Mutating an antibody Fv against a phage coil containing protein

The target is a coil containing protein from unclassified Caudoviricetes.

Target sequence: MKDYLAMMLDGASMIMTGNGKYHILYKGVKHELDVFDASRIRKHPSIKKSRSNVWVQRKPRFRSGAQRYF

Starting Fv, with VH and VL each numbered sequentially: VH: DVKLVESGGGLVKLGGSLKLSCAASGFTFILTYMSWVRQTPEKRLELVATISPLSGNKYHPDTMKGRFTISRDNAKNTLYLQMSSLKSEDTALYYCARESYYLYGIMDYWGQGTTLTVSS VL: DVVMTQTPLSLPVSLGDPASISCRSSQSLVDDDGDTDLHWYLQKPGQSPKLLIYKASNRASGVPDKFSGSGSGTDFTLKISRVEAEDQGVYFCSQSVTARITFGGGTKLEIK

Predicted structure:
């Protein structure tokens, strides 16, 4: 449940706020994480920096119009 | 060692339903995109569905949309494919495949497959 | 859909001879990162497919260097420098530049 990397690979964004703290925004919920977990995310090869303070999955399988079906 | 073992195939009537399972081991399942790929009697390979690590994204090609549903149980390291409204063209060998860690869309391990036969 | 066309469909080869298989795509396979998202799989008789070459020219783990991939854009070639009995099977190319991954129709390589 607290697998931050799995959230990131599932389309979450990691955001650093102005006070140097990190959170992952996943399905509208903020998940705070410490600097060690944030560092693992930033350094992960499947993660890229999309803005100065935002990290996302490098190559999502479906870039836009992703469908969620059963 | 990586293992993917499919099960649940069989003989089903036109319009019927069947659920396939794939038991996974030897890798970190929760971090992995998983796919179902089928091989027709003519030996053609077709993507059937793909699911993201936490099921936040499920991809079904247009030809499968509405009839097939991919799902996963990360606590059991198991991938599923629910199939309904089965047609004769769905007769195939169904493979479970994992996508490479860095190289999404590259299926670096495939199971042995489970056979679905749709009869009239 | 990205259409993948393989030639030949059947490739009989003498033991020890080189072999060459062609794959052509209906659109460029170069992604936003500049990688070429073309892959080769080998399905030996009675087995499931196994990854052989990824991103046009990179050999998967355990694949001998007699296998080489090349090509760019829409035209791709798999070469086997010296064919052995264990190389028999059906070779598939595949693209992953789009979310709907597609495969070529296959090339069956047999020792004649």
């Amino acid at each position: 449940m607290k697998d931050y990397l799995a959230m990131m690979l599932d389309g979450a964004s990691m955001i650093m706020t102005g006070n140097g703290k990190y959170h992952i925004l996943y399905k509208g919920v903020k998940h705070e994480l410490d600097v060690f977990d944030a560092s693992r995310i930033r350094k992960h090869p499947s993660i890229k920096k999309s803005r100065s303070n935002v990290w996302v999955q490098r190559k999502p399988r479906f870039r836009s119009g992703a469908q969620r079906y059963f | 060692d990586v293992k993917l073992v499919e099960s649940g195939g069989g003989l089903v009537k036109l319009g019927g339903s069947l659920k396939l399972s794939c038991a996974a081991s030897g890798f970190t399942f929760i971090l992995t995109y998983m796919s179902w790929v089928r091989q027709t009697p003519e030996k053609r390979l077709e993507l059937v569905a793909t699911i993201s690590p936490l099921s936040g994204n499920k991809y079904h090609p247009d030809t499968m949309k509405g009839r097939f549903t991919i799902s996963r149980d990360n606590a059991k390291n198991t991938l599923y494919l629910q199939m309904s409204s089965l047609k004769s063209e769905d007769t195939a060998l169904y493979y479970c495949a994992r996508e490479s860690y860095y190289l999404y869309g590259i299926m670096d391990y495939w199971g042995q497959g489970t056979t679905l036969t749709v009869s009239s | 859909d990205v259409v993948m066309t393989q030639t030949p469909l059947s490739l009989p080869v003498s033991l020890g001879d080189p072999a060459s298989i062609s794959c052509r795509s209906s659109q460029s396979l170069v992604d936003d990162d500049g990688d070429t998202d073309l892959h080769w799989y080998l399905q030996k008789p009675g087995q499931s497919p196994k990854l052989l070459i990824y991103k046009a020219s990179n050999r998967a783990s355990g694949v001998p260097d007699k296998f080489s991939g090349s090509g760019s854009g829409t035209d791709f070639t798999l070469k086997i420098s010296r064919v052995e009995a264990e190389d028999q099977g059906v070779y598939f190319c595949s693209q992953s530049v789009t979310a709907r991954i597609t495969f070529g129709g296959g090339t069956k390589l047999e020792i004649k």

Every structure and change in binding described here is computed by a model, not measured.

Q: What does VH Tyr101Glu do in CDR-H3?

A: Predicted affinity holds steady, and the parent sequence is kept. Tyrosine packs against target His44 and hydrogen bonds through its backbone to target Ser46, while glutamate only grazes them. A new bond from VH Tyr104 to that serine may compensate.

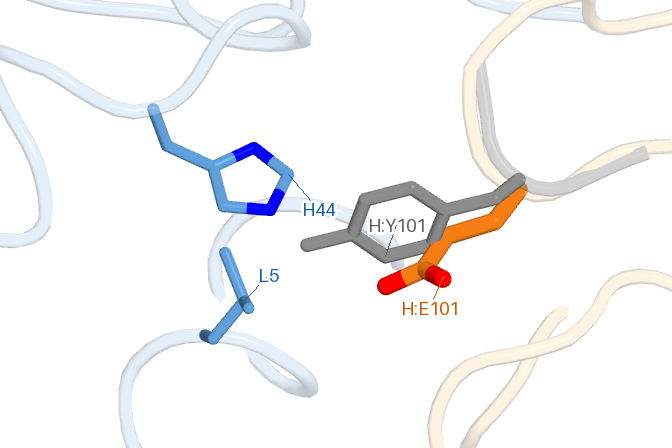
VH Tyr101Glu, old side chain gray and new orange, with target Leu5 and His44 in blue. These views use one predicted model apiece and draw its polar contacts as dashes; only those that persist from model to model count as bonds in the text.

Q: What if VH Tyr101Glu comes with VH Gly56Ser and Tyr104Pro?

A: Predicted affinity rises, and this mutant becomes the parent sequence. In CDR-H2, VH Ser56 keeps glycine's backbone bond to target Asp10 and adds hydroxyl bonds to target Asp10 and Tyr26. VH Pro104 still touches target Arg61 but leaves Lys59. The added bonds plausibly help, though no mutation is isolated as the cause.

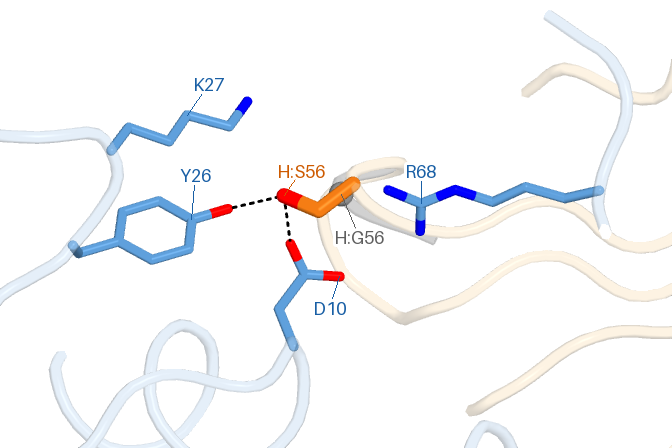
VH Gly56Ser with target Asp10, Tyr26, Lys27 and Arg68.

Q: How do VH Tyr33Phe, VH Ser52Thr and VL Asp33Gly fare?

A: Predicted affinity falls sharply. Without its hydroxyl, VH Phe33 in CDR-H1 cannot bond to target Gln57 or the Leu9 backbone. VL Gly33 gives up a salt bridge to target Lys59, while VH Thr52 still bonds to target Asp10. The lost polar contacts are likely contributors.

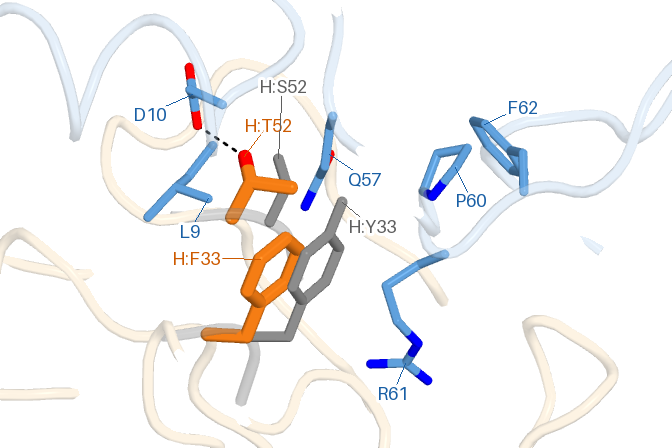
VH Tyr33Phe and Ser52Thr with target Leu9, Asp10, Gln57 and Arg61.

Q: What about VH Ser52Arg, Lys58Tyr and Tyr59Phe, all in CDR-H2?

A: There is a large fall in predicted affinity, with no reliable structure to inspect. Arginine may be too bulky for the spot where VH Ser52 bonds to target Asp10, but the other mutations could also matter.

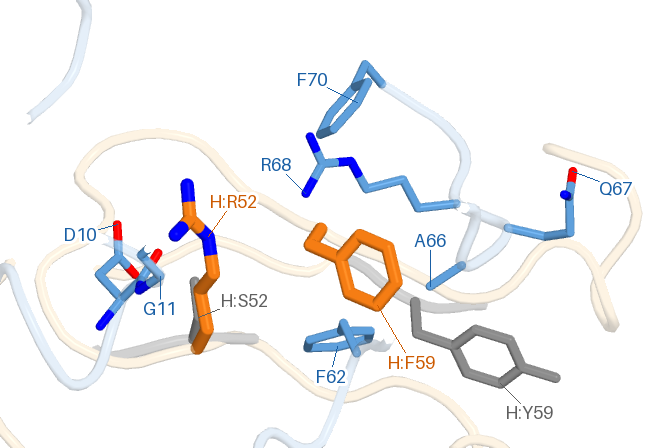
VH Ser52Arg and Tyr59Phe, overlaid on the parent's pose, with target Asp10, Gly11 and Phe62.

Q: What does VH Pro53Arg do alone?

A: Predicted affinity falls steeply, and the binding mode becomes uncertain. The proline rests against target Leu9, so a long, charged replacement probably spoils a hydrophobic contact, the shape of CDR-H2, or both.

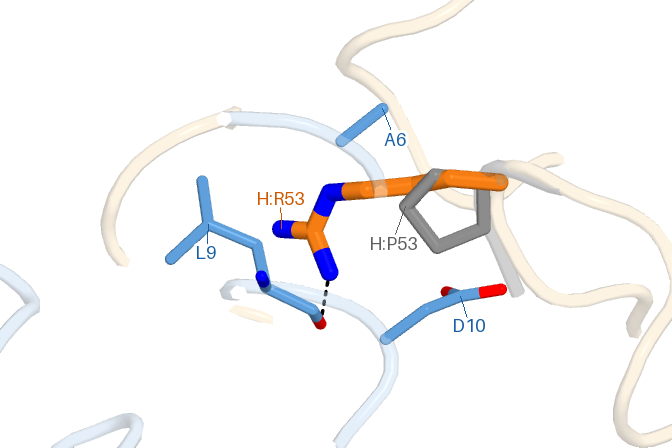
VH Pro53Arg with target Ala6, Leu9 and Asp10.

Q: And VH Tyr33Thr and Pro53Ala with VL Asp35Arg?

A: Predicted affinity falls far, leaving no dependable model of the contacts. The VH mutations shrink residues that meet target Leu9, and the VL mutation makes a salt-bridge partner of target Lys59 positive. Poorer packing and charge repulsion are both plausible.

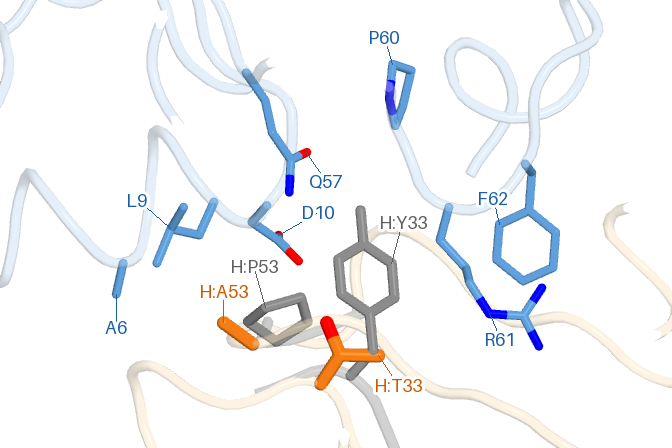
VH Tyr33Thr and Pro53Ala with target Leu9, Gln57, Arg61 and Phe62.

Q: What follows from VH Lys58Thr, VH Leu103Asn and VL Ala99Ser?

A: A steep fall in predicted affinity, and the Fv cannot be placed reliably. The parent's contacts don't explain it: both VH residues have little or no target contact, and VL Ala99 bonds to target Arg61 through backbone atoms that serine shares.

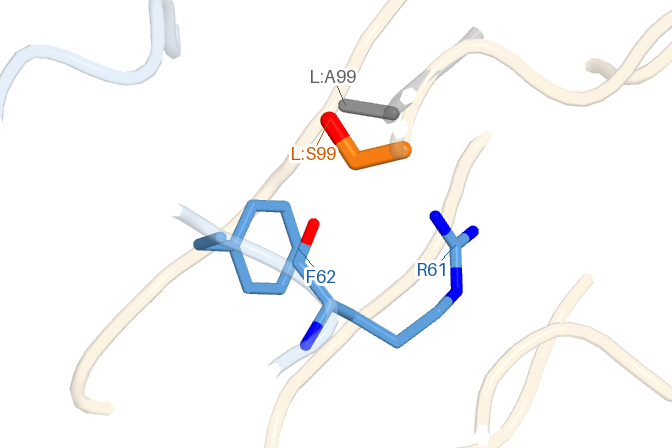
VL Ala99Ser, overlaid on the parent's pose, with target Arg61 and Phe62.

Q: What happens with VH Ser56Gly, Glu101Tyr and Pro104Phe?

A: Predicted affinity falls. VH Tyr101 regains target His44, and VH Phe104 trades target Arg61 for Leu9, Ser46, Gln57 and Lys59. VH Gly56, however, loses the hydroxyl bonds to target Asp10 and Tyr26, a loss that broader aromatic packing may not repay.

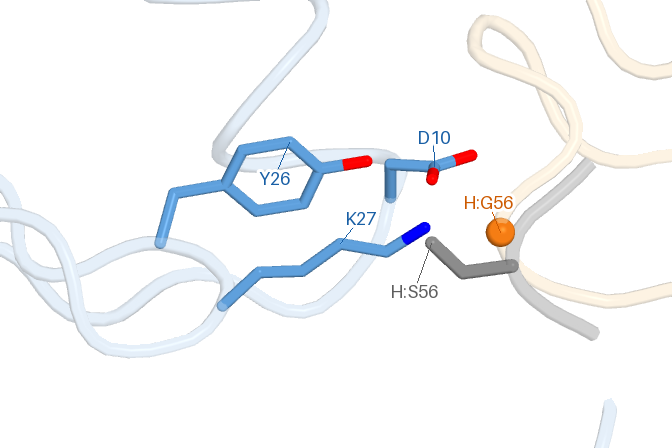
VH Ser56Gly with target Asp10, Tyr26 and Lys27.

Q: How about VH Thr50Glu, Leu54Tyr and Pro104Trp?

A: This mutant's predicted affinity falls sharply. VH Glu50 turns a hydrogen bond with target Arg61 into a salt bridge, and VH Tyr54 adds a bond to the target Asp3 backbone. VH Trp104 leaves target Arg61 for Gln57, Arg58 and Pro60, and VH Glu99 also stops packing against that arginine. The larger side chains may disturb the fit despite their new contacts.

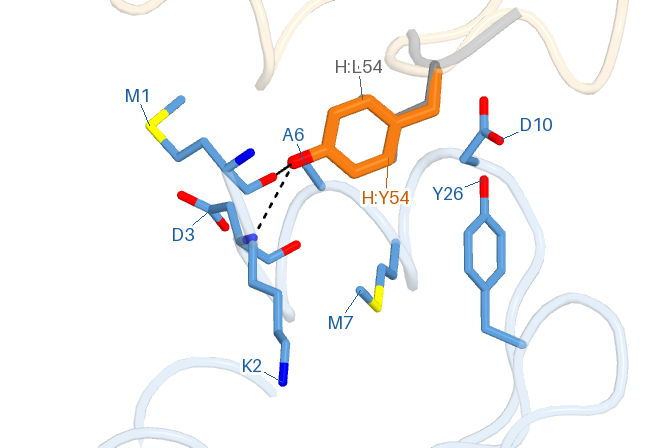
VH Leu54Tyr with target Asp3, Ala6, Met7, Asp10 and Tyr26.

Q: What do VH Ser56Thr, VH Tyr102Ser and VL Asp33Trp do together?

A: Predicted affinity barely moves, so none is kept. VH Thr56 preserves serine's bonds, while VH Ser102 loses packing against target His44 and Pro45. VL Trp33 lies against target Lys59 and Pro60, and VL Asp37 takes over the salt bridge to that lysine. Gains and losses seem to cancel.

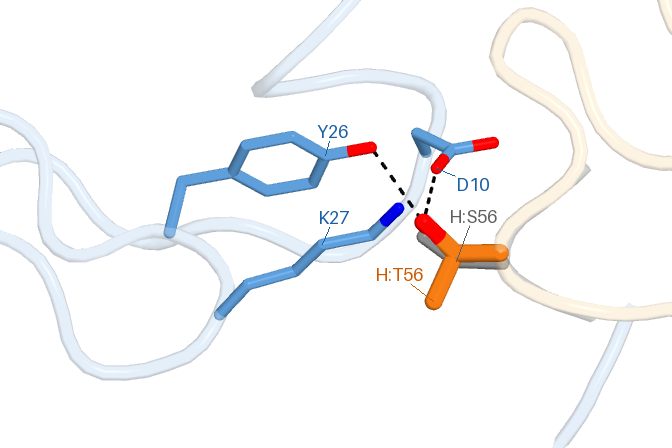
VH Ser56Thr with target Asp10, Tyr26 and Lys27.

Q: What is the effect of VH Tyr59Asp?

A: Predicted affinity stays level, and the parent sequence stands. Aspartate touches target Phe62 as tyrosine does, suggesting that this CDR-H2 position needs no ring.

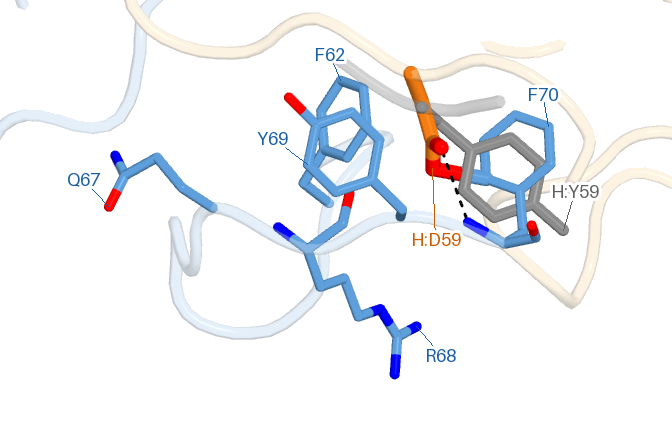
VH Tyr59Asp with target Phe62, Arg68 and Tyr69.

Q: And VL Asp32Gly in CDR-L1?

A: Predicted affinity is essentially unchanged, and the mutation is dropped. The aspartate pairs with target Arg63 in the starting design, but has no lasting contact in the parent sequence, so glycine probably has little to lose.

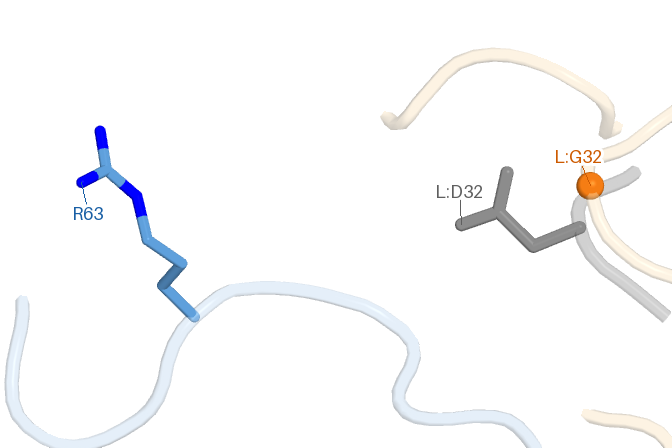
VL Asp32Gly with target Arg63.

Q: How do VH Pro53Gly, Ser56Gly and Tyr59Pro fare?

A: Predicted affinity falls heavily, and no trustworthy complex emerges. The replaced residues meet target Leu9, Asp10, Tyr26 and Phe62. Adding flexible glycines and placing proline at a new site may also reshape CDR-H2.

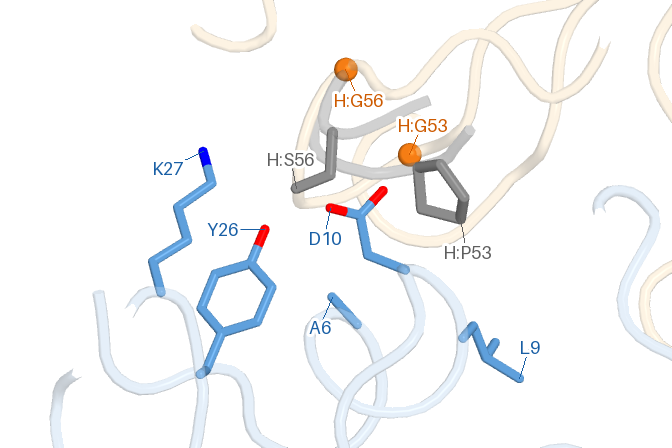
VH Ser56Gly and Pro53Gly, overlaid on the parent's pose, with target Leu9, Asp10 and Tyr26.

Q: What does VH Leu54Ile do?

A: It brings a large fall in predicted affinity. The contacts don't say why: both isomers pack against target Ala6, Met7, Asp10 and Tyr26 and make a backbone bond to that aspartate. Isoleucine branches closer to the backbone, which might strain the loop.

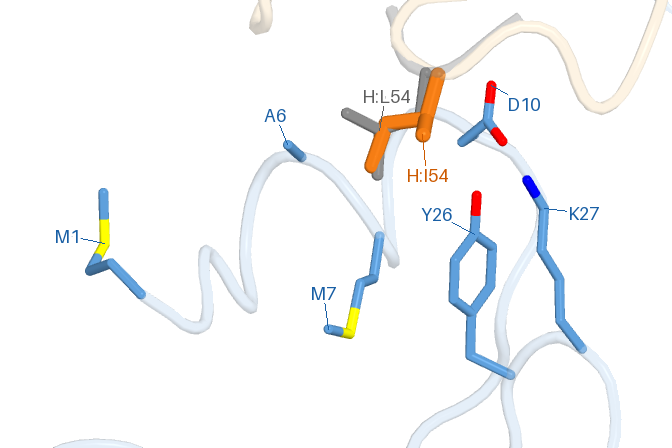
VH Leu54Ile with target Ala6, Met7, Asp10 and Tyr26.

Q: What about VH Tyr33Glu, Lys58Glu and Glu101Asp?

A: Predicted affinity falls. VH Glu33 still touches target Arg61, but loses the bonds to target Leu9 and Gln57 and the packing with Phe62. Contacts at the other mutated sites change little, making the missing tyrosine a reasonable but unproven suspect.

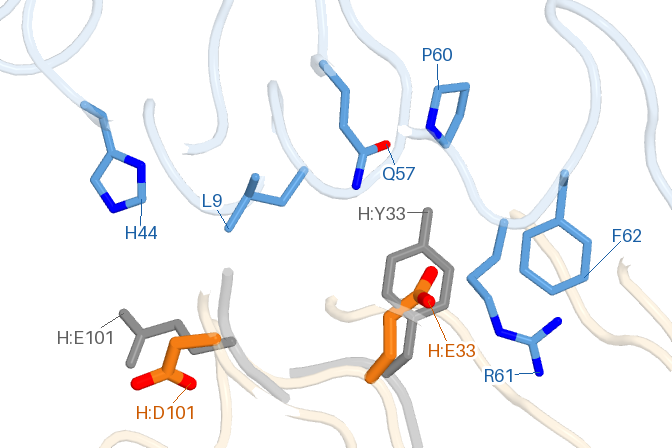
VH Tyr33Glu and Glu101Asp with target Leu9, His44, Gln57 and Arg61.

Q: What happens with VH Asn57Gln?

A: Predicted affinity rises, giving a new parent sequence. Glutamine keeps asparagine's contact with target Phe62, adds one with target Arg68 and hydrogen bonds to the target Asp10 backbone, probably thanks to its extra methylene. Neighbouring VH Ser56 also bonds to that backbone, letting go of target Tyr26.

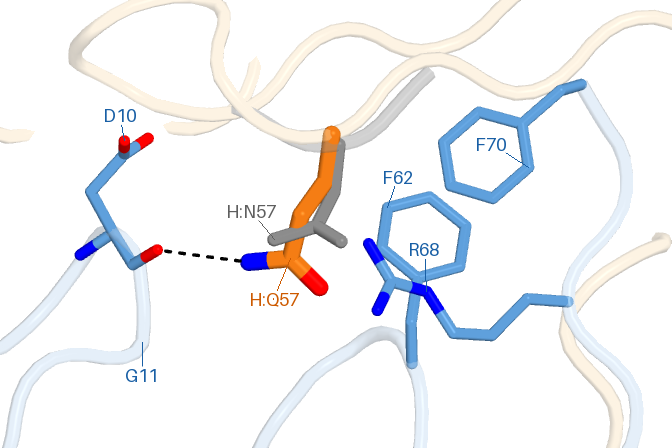
VH Asn57Gln with target Asp10, Gly11, Phe62 and Arg68.

Q: How do VH Thr32Asn, VH Leu103Asn and VL Val97Ile fare?

A: Predicted affinity rises, and all three join the parent sequence. VH Asn103 only brushes target Arg58 and Lys59, and the other sites have no stable target contact before or after. The effect may be indirect, through CDR-H3: VH Glu101 trades its bond to target Ser46 for packing against Leu9, while VH Tyr102 and Pro104 gain contact with target Ser46 and Lys59, respectively.

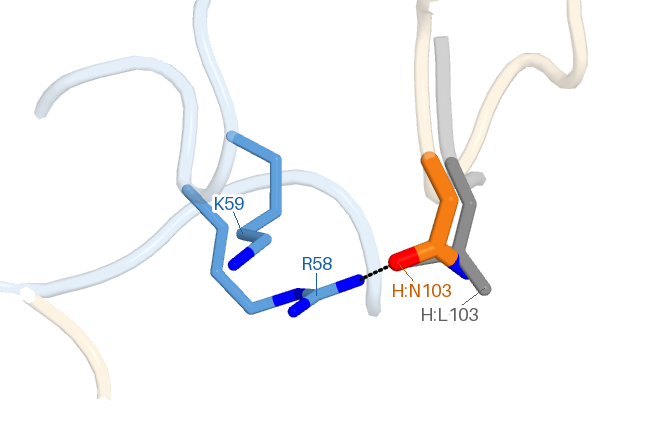
VH Leu103Asn with target Arg58 and Lys59.

The best design carries VH Thr32Asn, Gly56Ser, Asn57Gln, Tyr101Glu, Leu103Asn and Tyr104Pro, plus VL Val97Ile. Its interface is confidently modelled, and its predicted affinity is far above the start's.

Its sequence: VH: DVKLVESGGGLVKLGGSLKLSCAASGFTFILNYMSWVRQTPEKRLELVATISPLSSQKYHPDTMKGRFTISRDNAKNTLYLQMSSLKSEDTALYYCARESEYNPGIMDYWGQGTTLTVSS VL: DVVMTQTPLSLPVSLGDPASISCRSSQSLVDDDGDTDLHWYLQKPGQSPKLLIYKASNRASGVPDKFSGSGSGTDFTLKISRVEAEDQGVYFCSQSITARITFGGGTKLEIK

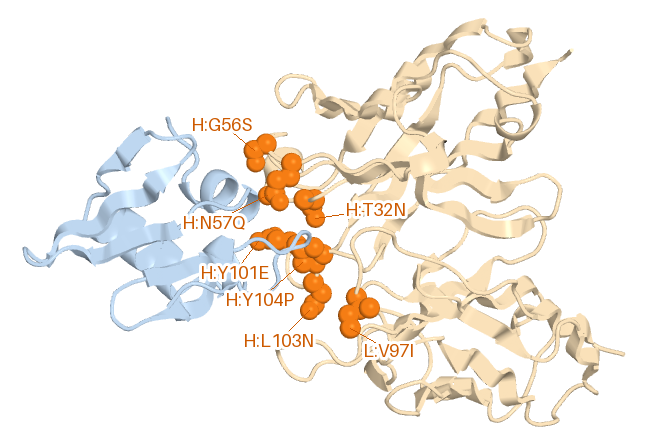
The whole final complex, target pale blue and binder pale orange, with side chains that differ from the start as orange spheres.

The predictions favor a closely fitted CDR-H2 around target Leu9 and Asp10. Single mutations support proline at VH 53, leucine at VH 54 and glutamine at VH 57. Combined mutants suggest small hydroxyl side chains at VH 52 and 56, and tyrosine at VH 33 to bond with target Leu9 and Gln57.

On the target's basic loop, the favored design meets Arg61 with VH Thr50 and Glu99, and target Lys59 with VL Asp31, Asp33 and Asp35. VH 59 and VL 32 appear more tolerant. The predictions argue against arginine at VH 53, even isoleucine at VH 54 and, less directly, against bulkier or floppier versions of CDR-H2 and positive charge beside target Lys59.